# Substitutions in an antibody Fv modelled against a WGR domain-containing protein

The target is a WGR domain-containing protein from an unclassified Bradyrhizobium, possibly a single domain of it.

Target sequence: MALQFHRAVEHLEVWSASSNGFSFVITYESPNGPGFHGRPGYMASWRPLRVSKGATKIGGSPFDTFAQAEEACNAMLMHLQTHR

Starting Fv, numbered sequentially along each chain: VH: QVQLVQSGAEVKKPGSSVKVSCKASGGSIEDFVIGWVRQAPGQGLEWVGSVLPMVGFINYARKFQGRVTITADKSSNIAYMELTSLRFEDTAVYYCARNLGLLTVIDDDDDDDDIEVWGQGTTVTVSS VL: QSALTQPPSASGSPGQSVTISCTGTYNDVGNLSNASWYQQHAGKVPKLMIFEVSGRPSGVPDRFSGSKSGNTASLTVSGLQAEDEADYYCSSPNIAKLSVVFGGGTKLTVL

This is the structural model for those sequences.
Amino acid sequence: MALQFHRAVEHLEVWSASSNGFSFVITYESPNGPGFHGRPGYMASWRPLRVSKGATKIGGSPFDTFAQAEEACNAMLMHLQTHR
Amino acid sequence: QVQLVQSGAEVKKPGSSVKVSCKASGGSIEDFVIGWVRQAPGQGLEWVGSVLPMVGFINYARKFQGRVTITADKSSNIAYMELTSLRFEDTAVYYCARNLGLLTVIDDDDDDDDIEVWGQGTTVTVSS
Amino acid sequence: QSALTQPPSASGSPGQSVTISCTGTYNDVGNLSNASWYQQHAGKVPKLMIFEVSGRPSGVPDRFSGSKSGNTASLTVSGLQAEDEADYYCSSPNIAKLSVVFGGGTKLTVL
């Protein structure tokens, strides 16, 4: 099943989705934000819901488009589901 | 500061197995990505697989699927790469590397650059 | 046969600039937004020179620079010096396969 992202905080560029015990977050990375990597773009990250610390950034972040970040999150979800 | 020290050179016969170790110091192996890369004589770099133990992530290059197993032992702080059914073309230097470009752990409190660190390499020679 | 294509060789004279390209096929590489470049002298461990397209690790001279346009990442070495003679590899994650891809390498010769 594809992830269904929704804006997690009103008026902020933060989106979240969850499925099968995993949480996924997409944020728009700006020059003044944490985790800035020299270019603005969409950062995708994930964590298991039962692990209390440390989200994991998906390589290729920051992406040029939201759709690319979504594709990265869906690829990760599919991998995690087939390797349970 | 994290350092990666690998096990010594191995000479193996075709059809056998090799298990290369990669001991981390200066940080817990559970908390960062360990990737494995090999380089055959005179050839380029080739990704074998990666592990992030904290979240249970493991993936392997398709060409090695079924022959390679990557593990990490939290108590000893050692990662392992085992390659089975060895062939002559598996002769290569095998490297482990921290934070090799696929996944990076994010911590809100972590101001440190997550520096990519490579082990010194382990030469595996497959010879009859 | 890499999904990242580099020229097999490049050359330049001392003091000149050389650019090494790394091109992903349109449908085979998720993107090069996190492209890295490695320098490897003969018999040595690869050294990360550029990360995330254009970032430079501490200790890497600023005459090494990286850029990206479309499906092509580029490493530019300006002010060539004899010690720059080495093999250079680009690398990028493949997002669809959750893997790491290396280019085939470029042997840089300083004439």

All structures and binding effects here are computed and would need experiments to confirm them.

## Mutant 1

With light-chain N34S + A96L, predicted affinity rises. In CDR-L1, Asn34 only rests against the target's Gly60, whereas the shorter serine also hydrogen-bonds to that loop's backbone. Position 96 in CDR-L3 grazes target Ala75 either way. The new bond is a plausible cause, though the substitutions are not separated. This becomes the working design.

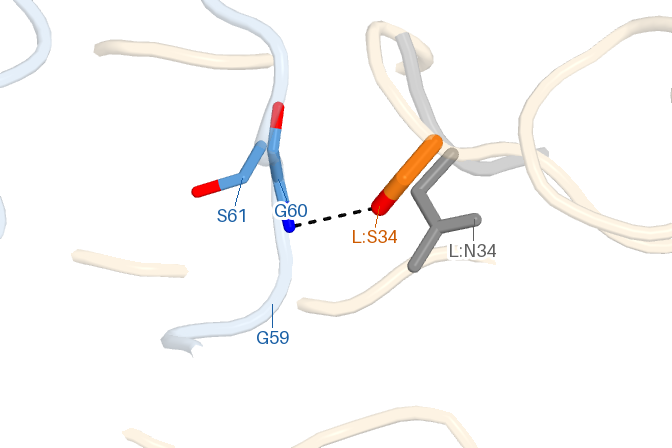
Light-chain N34S beside target Gly59, Gly60 and Ser61, with the old side chain gray, the new orange and the target blue. Only one of the repeated predictions is pictured each time, with dashes for its possible hydrogen bonds; the description keeps to bonds found in a majority of the models.

## Mutant 2

Heavy-chain F57L with light-chain S33T + L98I is far inferior by the score. In the working design, Phe57 (CDR-H2) and Leu98 both lie against the target's helical Met76 and His79, and Ser33 forms a backbone hydrogen bond with target Arg39. The mutant cannot be placed reliably, so no single substitution can be blamed.

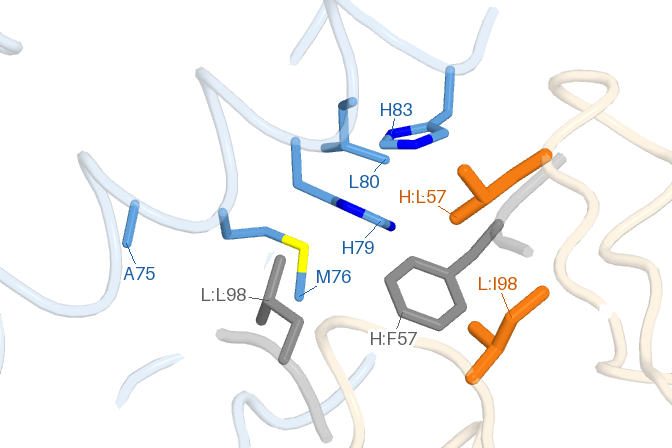
Heavy-chain F57L and light-chain L98I near target Met76 and His79.

## Mutant 3

Predicted affinity falls sharply with heavy-chain D31E + L102M. Asp31 in CDR-H1 forms a salt bridge with target Lys53, and Leu102 in CDR-H3 bonds backbone to backbone with target Gly59. The replacements preserve charge and hydrophobicity, yet no dependable binding mode emerges. These contacts do not explain the loss.

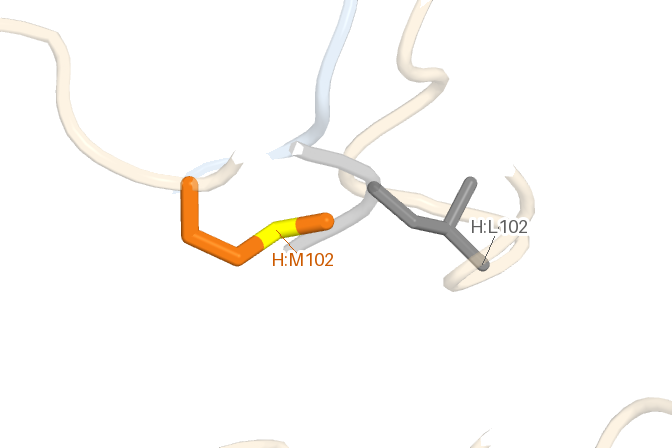
Heavy-chain L102M overlaid on the earlier pose, with no target residue near enough to draw.

## Mutant 4

Light-chain E52S + P93L + L98S is much inferior by the score, and its placement is uncertain. It removes the CDR-L2 charge that pairs with target Lys57, a rigid proline against target Gly59, and a leucine covering target Met76 and His79. Any of these losses could matter.

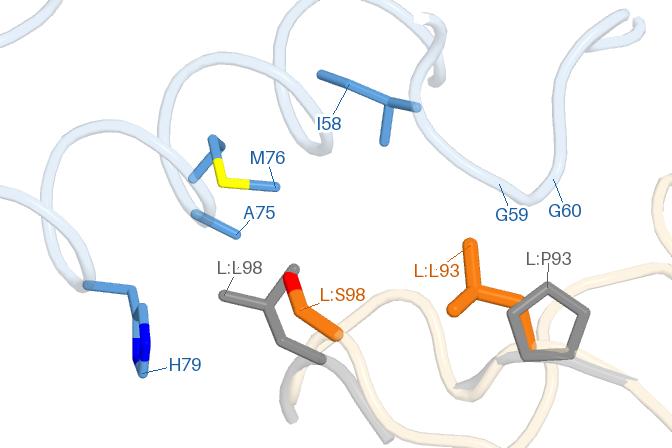
Light-chain L98S and P93L overlaid on the earlier pose, near target Gly59, Met76 and His79.

## Mutant 5

For heavy-chain F57T with light-chain S33Y, predicted affinity falls steeply. Threonine offers less nonpolar surface to the target helix, while tyrosine may crowd the site where Ser33 bonds to target Arg39. Without a trustworthy model of the complex, both ideas remain guesses.

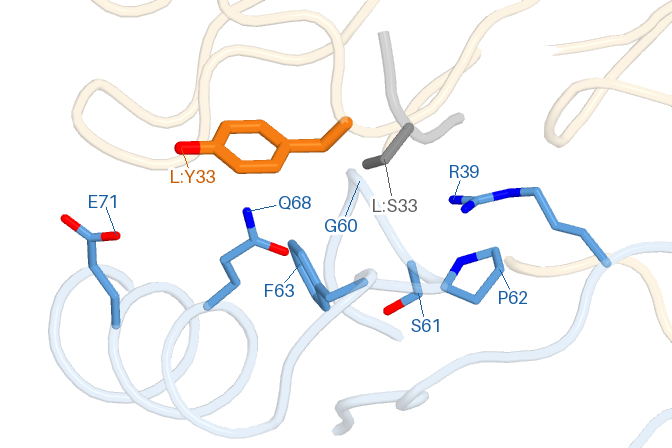
Light-chain S33Y near target Arg39, Gly60 and Phe63.

## Mutant 6

Light-chain V53I + I95N proves far inferior by the score, with no settled pose. Val53 sits against target Arg39, and Ile95 against target Gly59, Phe63 and Ala72. Isoleucine adds little bulk at 53, so polar asparagine in the nonpolar patch is the likelier problem.

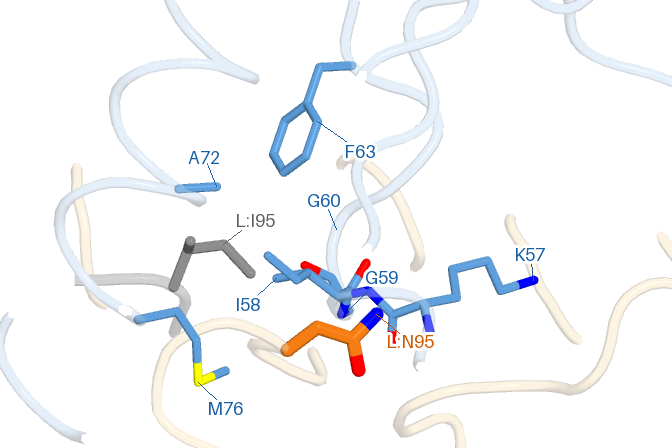
Light-chain I95N overlaid on the earlier pose, near target Gly59, Phe63 and Ala72.

## Mutant 7

Predicted affinity rises with heavy-chain G56D + D108E. Gly56 in CDR-H2 has no lasting target contact, but aspartate forms a salt bridge with target Arg50, which may account for the gain. Position 108 in CDR-H3 has no persistent contact before or after. Both substitutions join the working design.

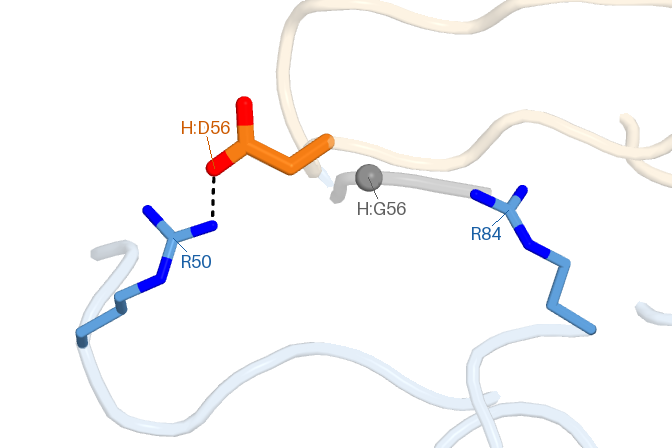
Heavy-chain G56D near target Arg50 and Arg84.

## Mutant 8

Heavy-chain F57W with light-chain V29Y is inferior by the score, by a wide margin. Phe57 now nestles among target Trp46, Met76, His79 and Leu80, and Val29 in CDR-L1 meets target Phe63, Gln68 and Glu71. Larger rings may overfill these sites, although the mutant's pose is too uncertain to show it.

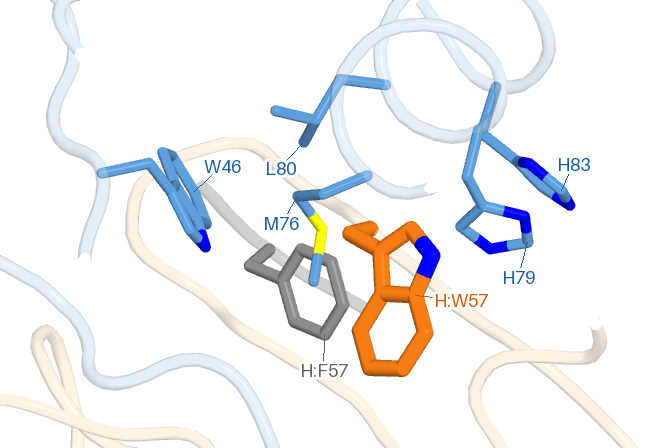
Heavy-chain F57W among target Trp46, Met76, His79 and Leu80.

## Mutant 9

Combining heavy-chain F57L with light-chain S33N + A35V makes predicted affinity fall sharply. The mutant trims the side chain facing the target helix, alters the residue bonded to target Arg39, and enlarges Ala35, which has no regular target contact. No reliable arrangement emerges, leaving the cause open.

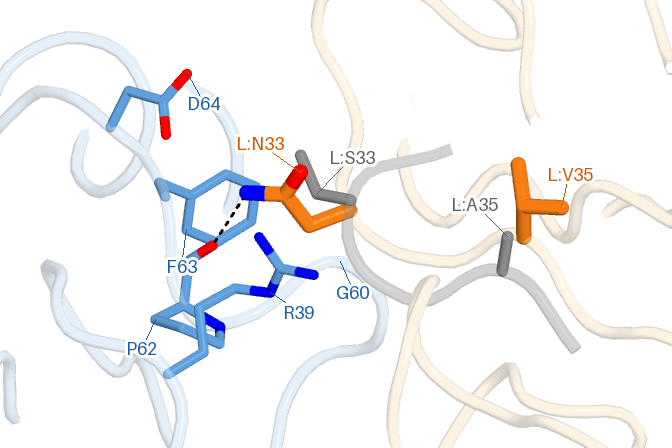
Light-chain S33N and A35V near target Arg39, Gly60 and Asp64.

## Mutant 10

Heavy-chain F57L with light-chain G30R is far inferior by the score and has no convincing pose. Gly30 only brushes target Gly60. Arginine adds bulk and charge there and restricts the CDR-L1 backbone, but its effect cannot be separated from losing the Phe57 ring.

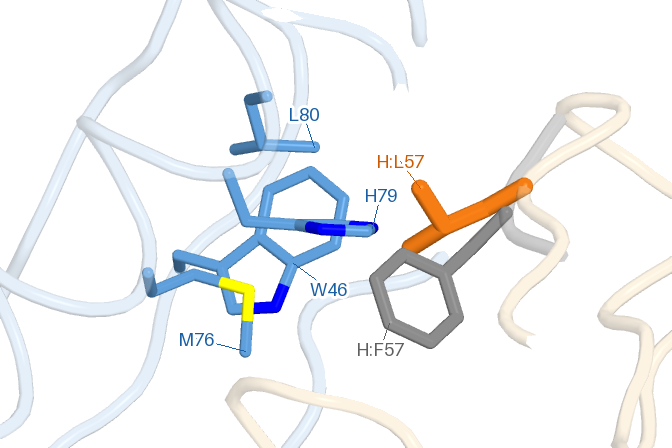
Heavy-chain F57L overlaid on the earlier pose, near target Trp46, Met76, His79 and Leu80.

## Mutant 11

With heavy-chain F57L + T104Q + D114E, predicted affinity rises. Gln104 in CDR-H3 keeps threonine's packing and backbone bond with target Lys57 and adds a further hydrogen bond to it. Position 114 still lacks a stable contact.

Leu57 keeps target His79 and gains His83, but leaves Trp46, Met76 and Leu80. Heavy-chain Leu52 and Met54 now cover target Trp46, and Leu103 reaches target Met76, while heavy-chain Val55 loses target Pro48 and light-chain Leu96 loses target Glu71. Leucine is thus tolerated at 57 in this combination, suggesting that its earlier setbacks depended on the accompanying substitutions. All three are carried into the working design.

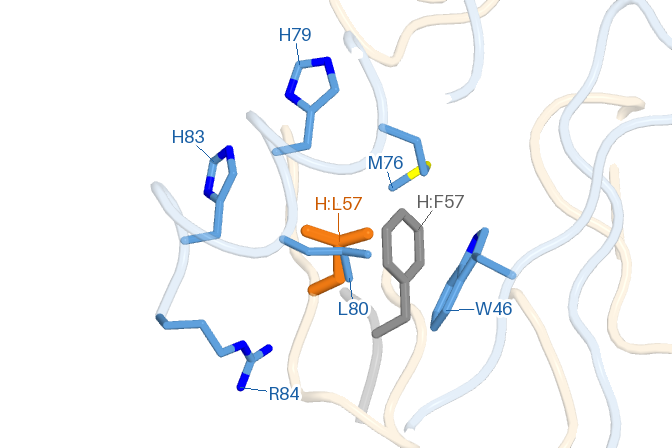
Heavy-chain F57L near target Trp46, His79 and His83.

## Mutant 12

Predicted affinity falls a long way with heavy-chain D56E + I106E and light-chain S54D. Glu106 retains the backbone bond to target Ala55 but loses isoleucine's packing on Ala55 and Lys57. Positions 56 and 54 make only glancing contacts before and after, near target His83 and Arg39 respectively.

Heavy-chain Gln104 also stops packing against target Lys57, and light-chain Ser33 loses its hydrogen bonds, although light-chain Ser34 and Leu96 gain contacts. Nonpolar cover for the lysine's hydrocarbon stem may matter more than another nearby negative charge.

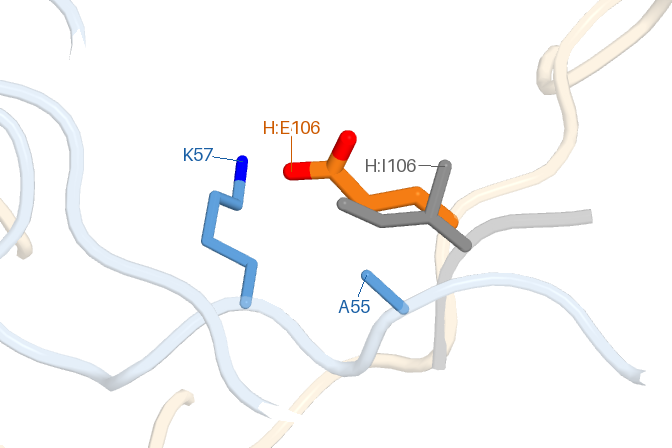
Heavy-chain I106E beside target Ala55 and Lys57.

## Mutant 13

Light-chain S33N + K97E is inferior by the score. Ser33 hydrogen-bonds with target Arg39 and Gly60 and lies against Gly60 and Phe63. Asparagine bonds to target Gly60, Pro62 and Asp64, but gives up the Arg39 bond and that packing. Position 97 merely skims target His79 with either charge.

CDR-H3 also shifts: heavy-chain Leu103 takes over the bond to target Gly59 and leaves target Thr56 and Met76, while Gln104 gains target Trp46 and Met76. The new polar contacts apparently do not repay the losses.

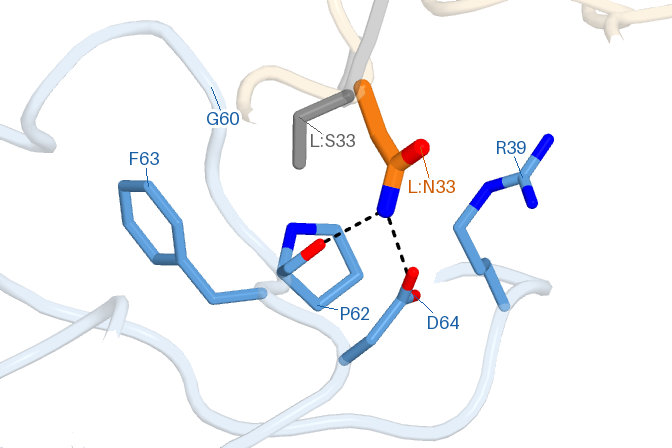
Light-chain S33N near target Arg39, Gly60, Pro62 and Asp64.

## Mutant 14

Light-chain V29D + S33N + K97E leaves predicted affinity below the working design's. Aspartate abandons valine's contacts with target Phe63, Gln68, Glu71 and Ala72, perhaps repelled by the glutamate. Asn33 here keeps the Arg39 bond and Gly60 packing, and Glu97 stays peripheral. Light-chain Ile95 loses target Gly59 and Leu98 loses target Met76, while Leu96 regains target Glu71. The other two substitutions are already unfavorable together, so V29D's own cost is unclear.

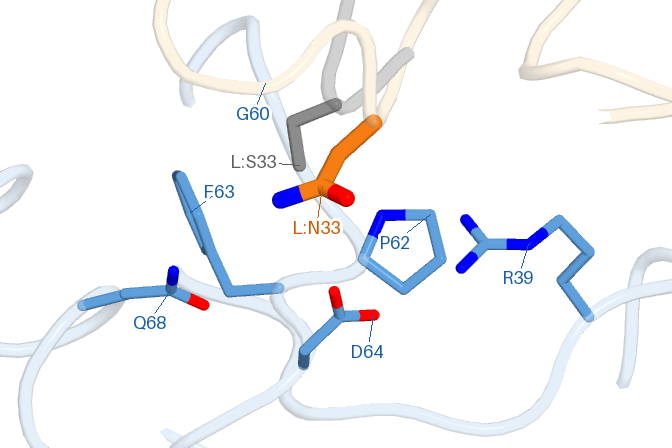
Light-chain S33N near target Arg39, Gly60 and Phe63.

## Mutant 15

Heavy-chain L103I with light-chain S33D is greatly inferior by the score and cannot be positioned with confidence. Leu103 spans target Thr56 and Met76, where isoleucine's different branching may fit poorly. Asp33 would put a negative charge near target Phe63 and Asp64.

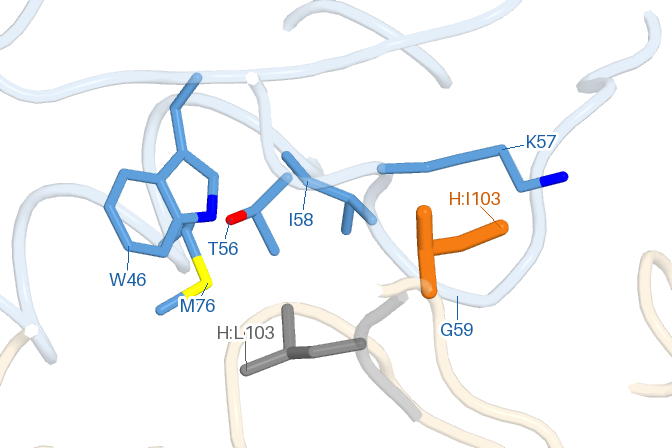
Heavy-chain L103I overlaid on the earlier pose, near target Thr56 and Met76.

## Mutant 16

Under light-chain S33D + E52S, predicted affinity falls heavily and the binding mode is unresolved. The pair replaces the serine fitted against the target's Gly60 loop and removes the salt bridge to target Lys57. Each has appeared in another poor mutant, but neither is tested alone.

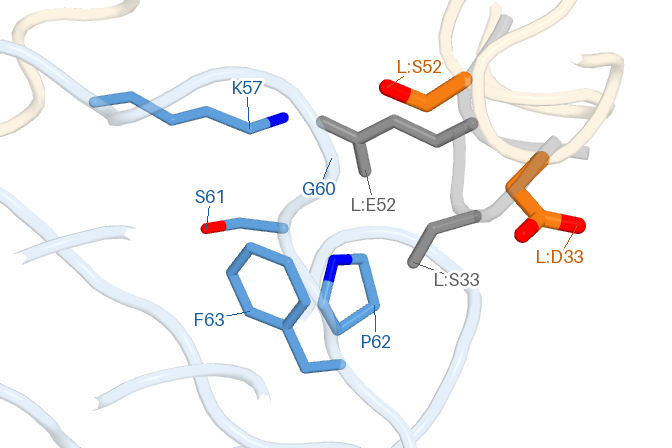
Light-chain E52S and S33D near target Lys57, Gly60 and Phe63.

## Mutant 17

Heavy-chain D56E with light-chain S34G is markedly inferior by the score, with no credible pose. Asp56 now just grazes target His83, so its contacts explain little. Glycine removes the Ser34 side chain from beside target Gly60, probably costing packing and a hydrogen bond, and may loosen CDR-L1.

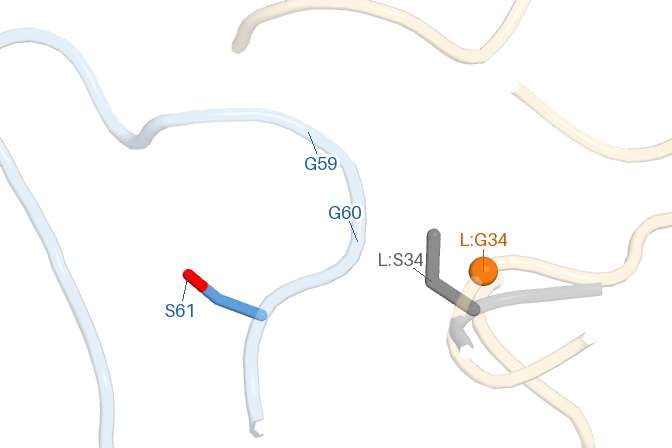
Light-chain S34G beside target Gly59, Gly60 and Ser61.

## The final design

Mutant 11 is the best overall, carrying light-chain N34S + A96L and heavy-chain G56D + F57L + T104Q + D108E + D114E. Its predicted affinity is far above the starting design's, and its interface is modelled with moderate confidence.

Final sequence: VH: QVQLVQSGAEVKKPGSSVKVSCKASGGSIEDFVIGWVRQAPGQGLEWVGSVLPMVDLINYARKFQGRVTITADKSSNIAYMELTSLRFEDTAVYYCARNLGLLQVIDEDDDDDEIEVWGQGTTVTVSS VL: QSALTQPPSASGSPGQSVTISCTGTYNDVGNLSSASWYQQHAGKVPKLMIFEVSGRPSGVPDRFSGSKSGNTASLTVSGLQAEDEADYYCSSPNILKLSVVFGGGTKLTVL

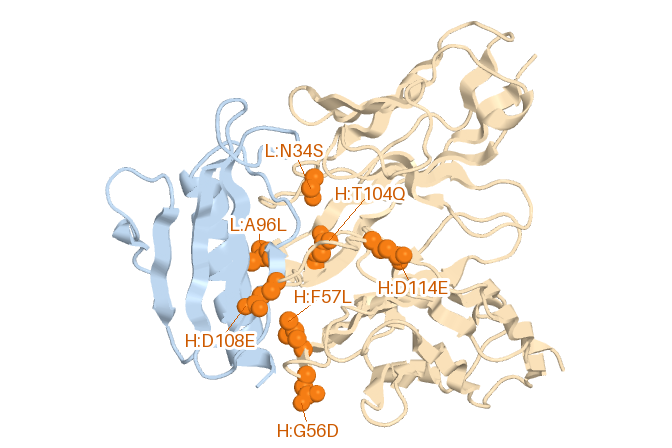
The final complex, with the target pale blue, the binder pale orange and the substituted side chains as orange spheres.

## What the target wants from a binder

The predictions favor CDR-H3 running along target Ala55 to Gly59, with backbone bonds from heavy-chain Leu102, Gln104 and Ile106. Target Lys57 is best surrounded by nonpolar heavy-chain Ile106, hydrogen-bonding Gln104 and acidic light-chain Glu52. The target's Gly60 loop suits small polar residues, namely serines at light-chain 33 and 34.

Elsewhere they favor medium-sized hydrophobic side chains. Heavy-chain Leu52, Met54 and Val55 cover target Trp46. Heavy-chain Leu57 and Leu103 and light-chain Val29, Ile95 and Leu98 line the target helix from Gln68 to His83.

The predictions argue against large aromatics at heavy-chain 57 and light-chain 29 or 33 beyond the original phenylalanine, polar replacements at the hydrophobic contacts, changes to either serine, and removing the charge of light-chain Glu52. Every mutant combines substitutions, so these single-position preferences remain inferences.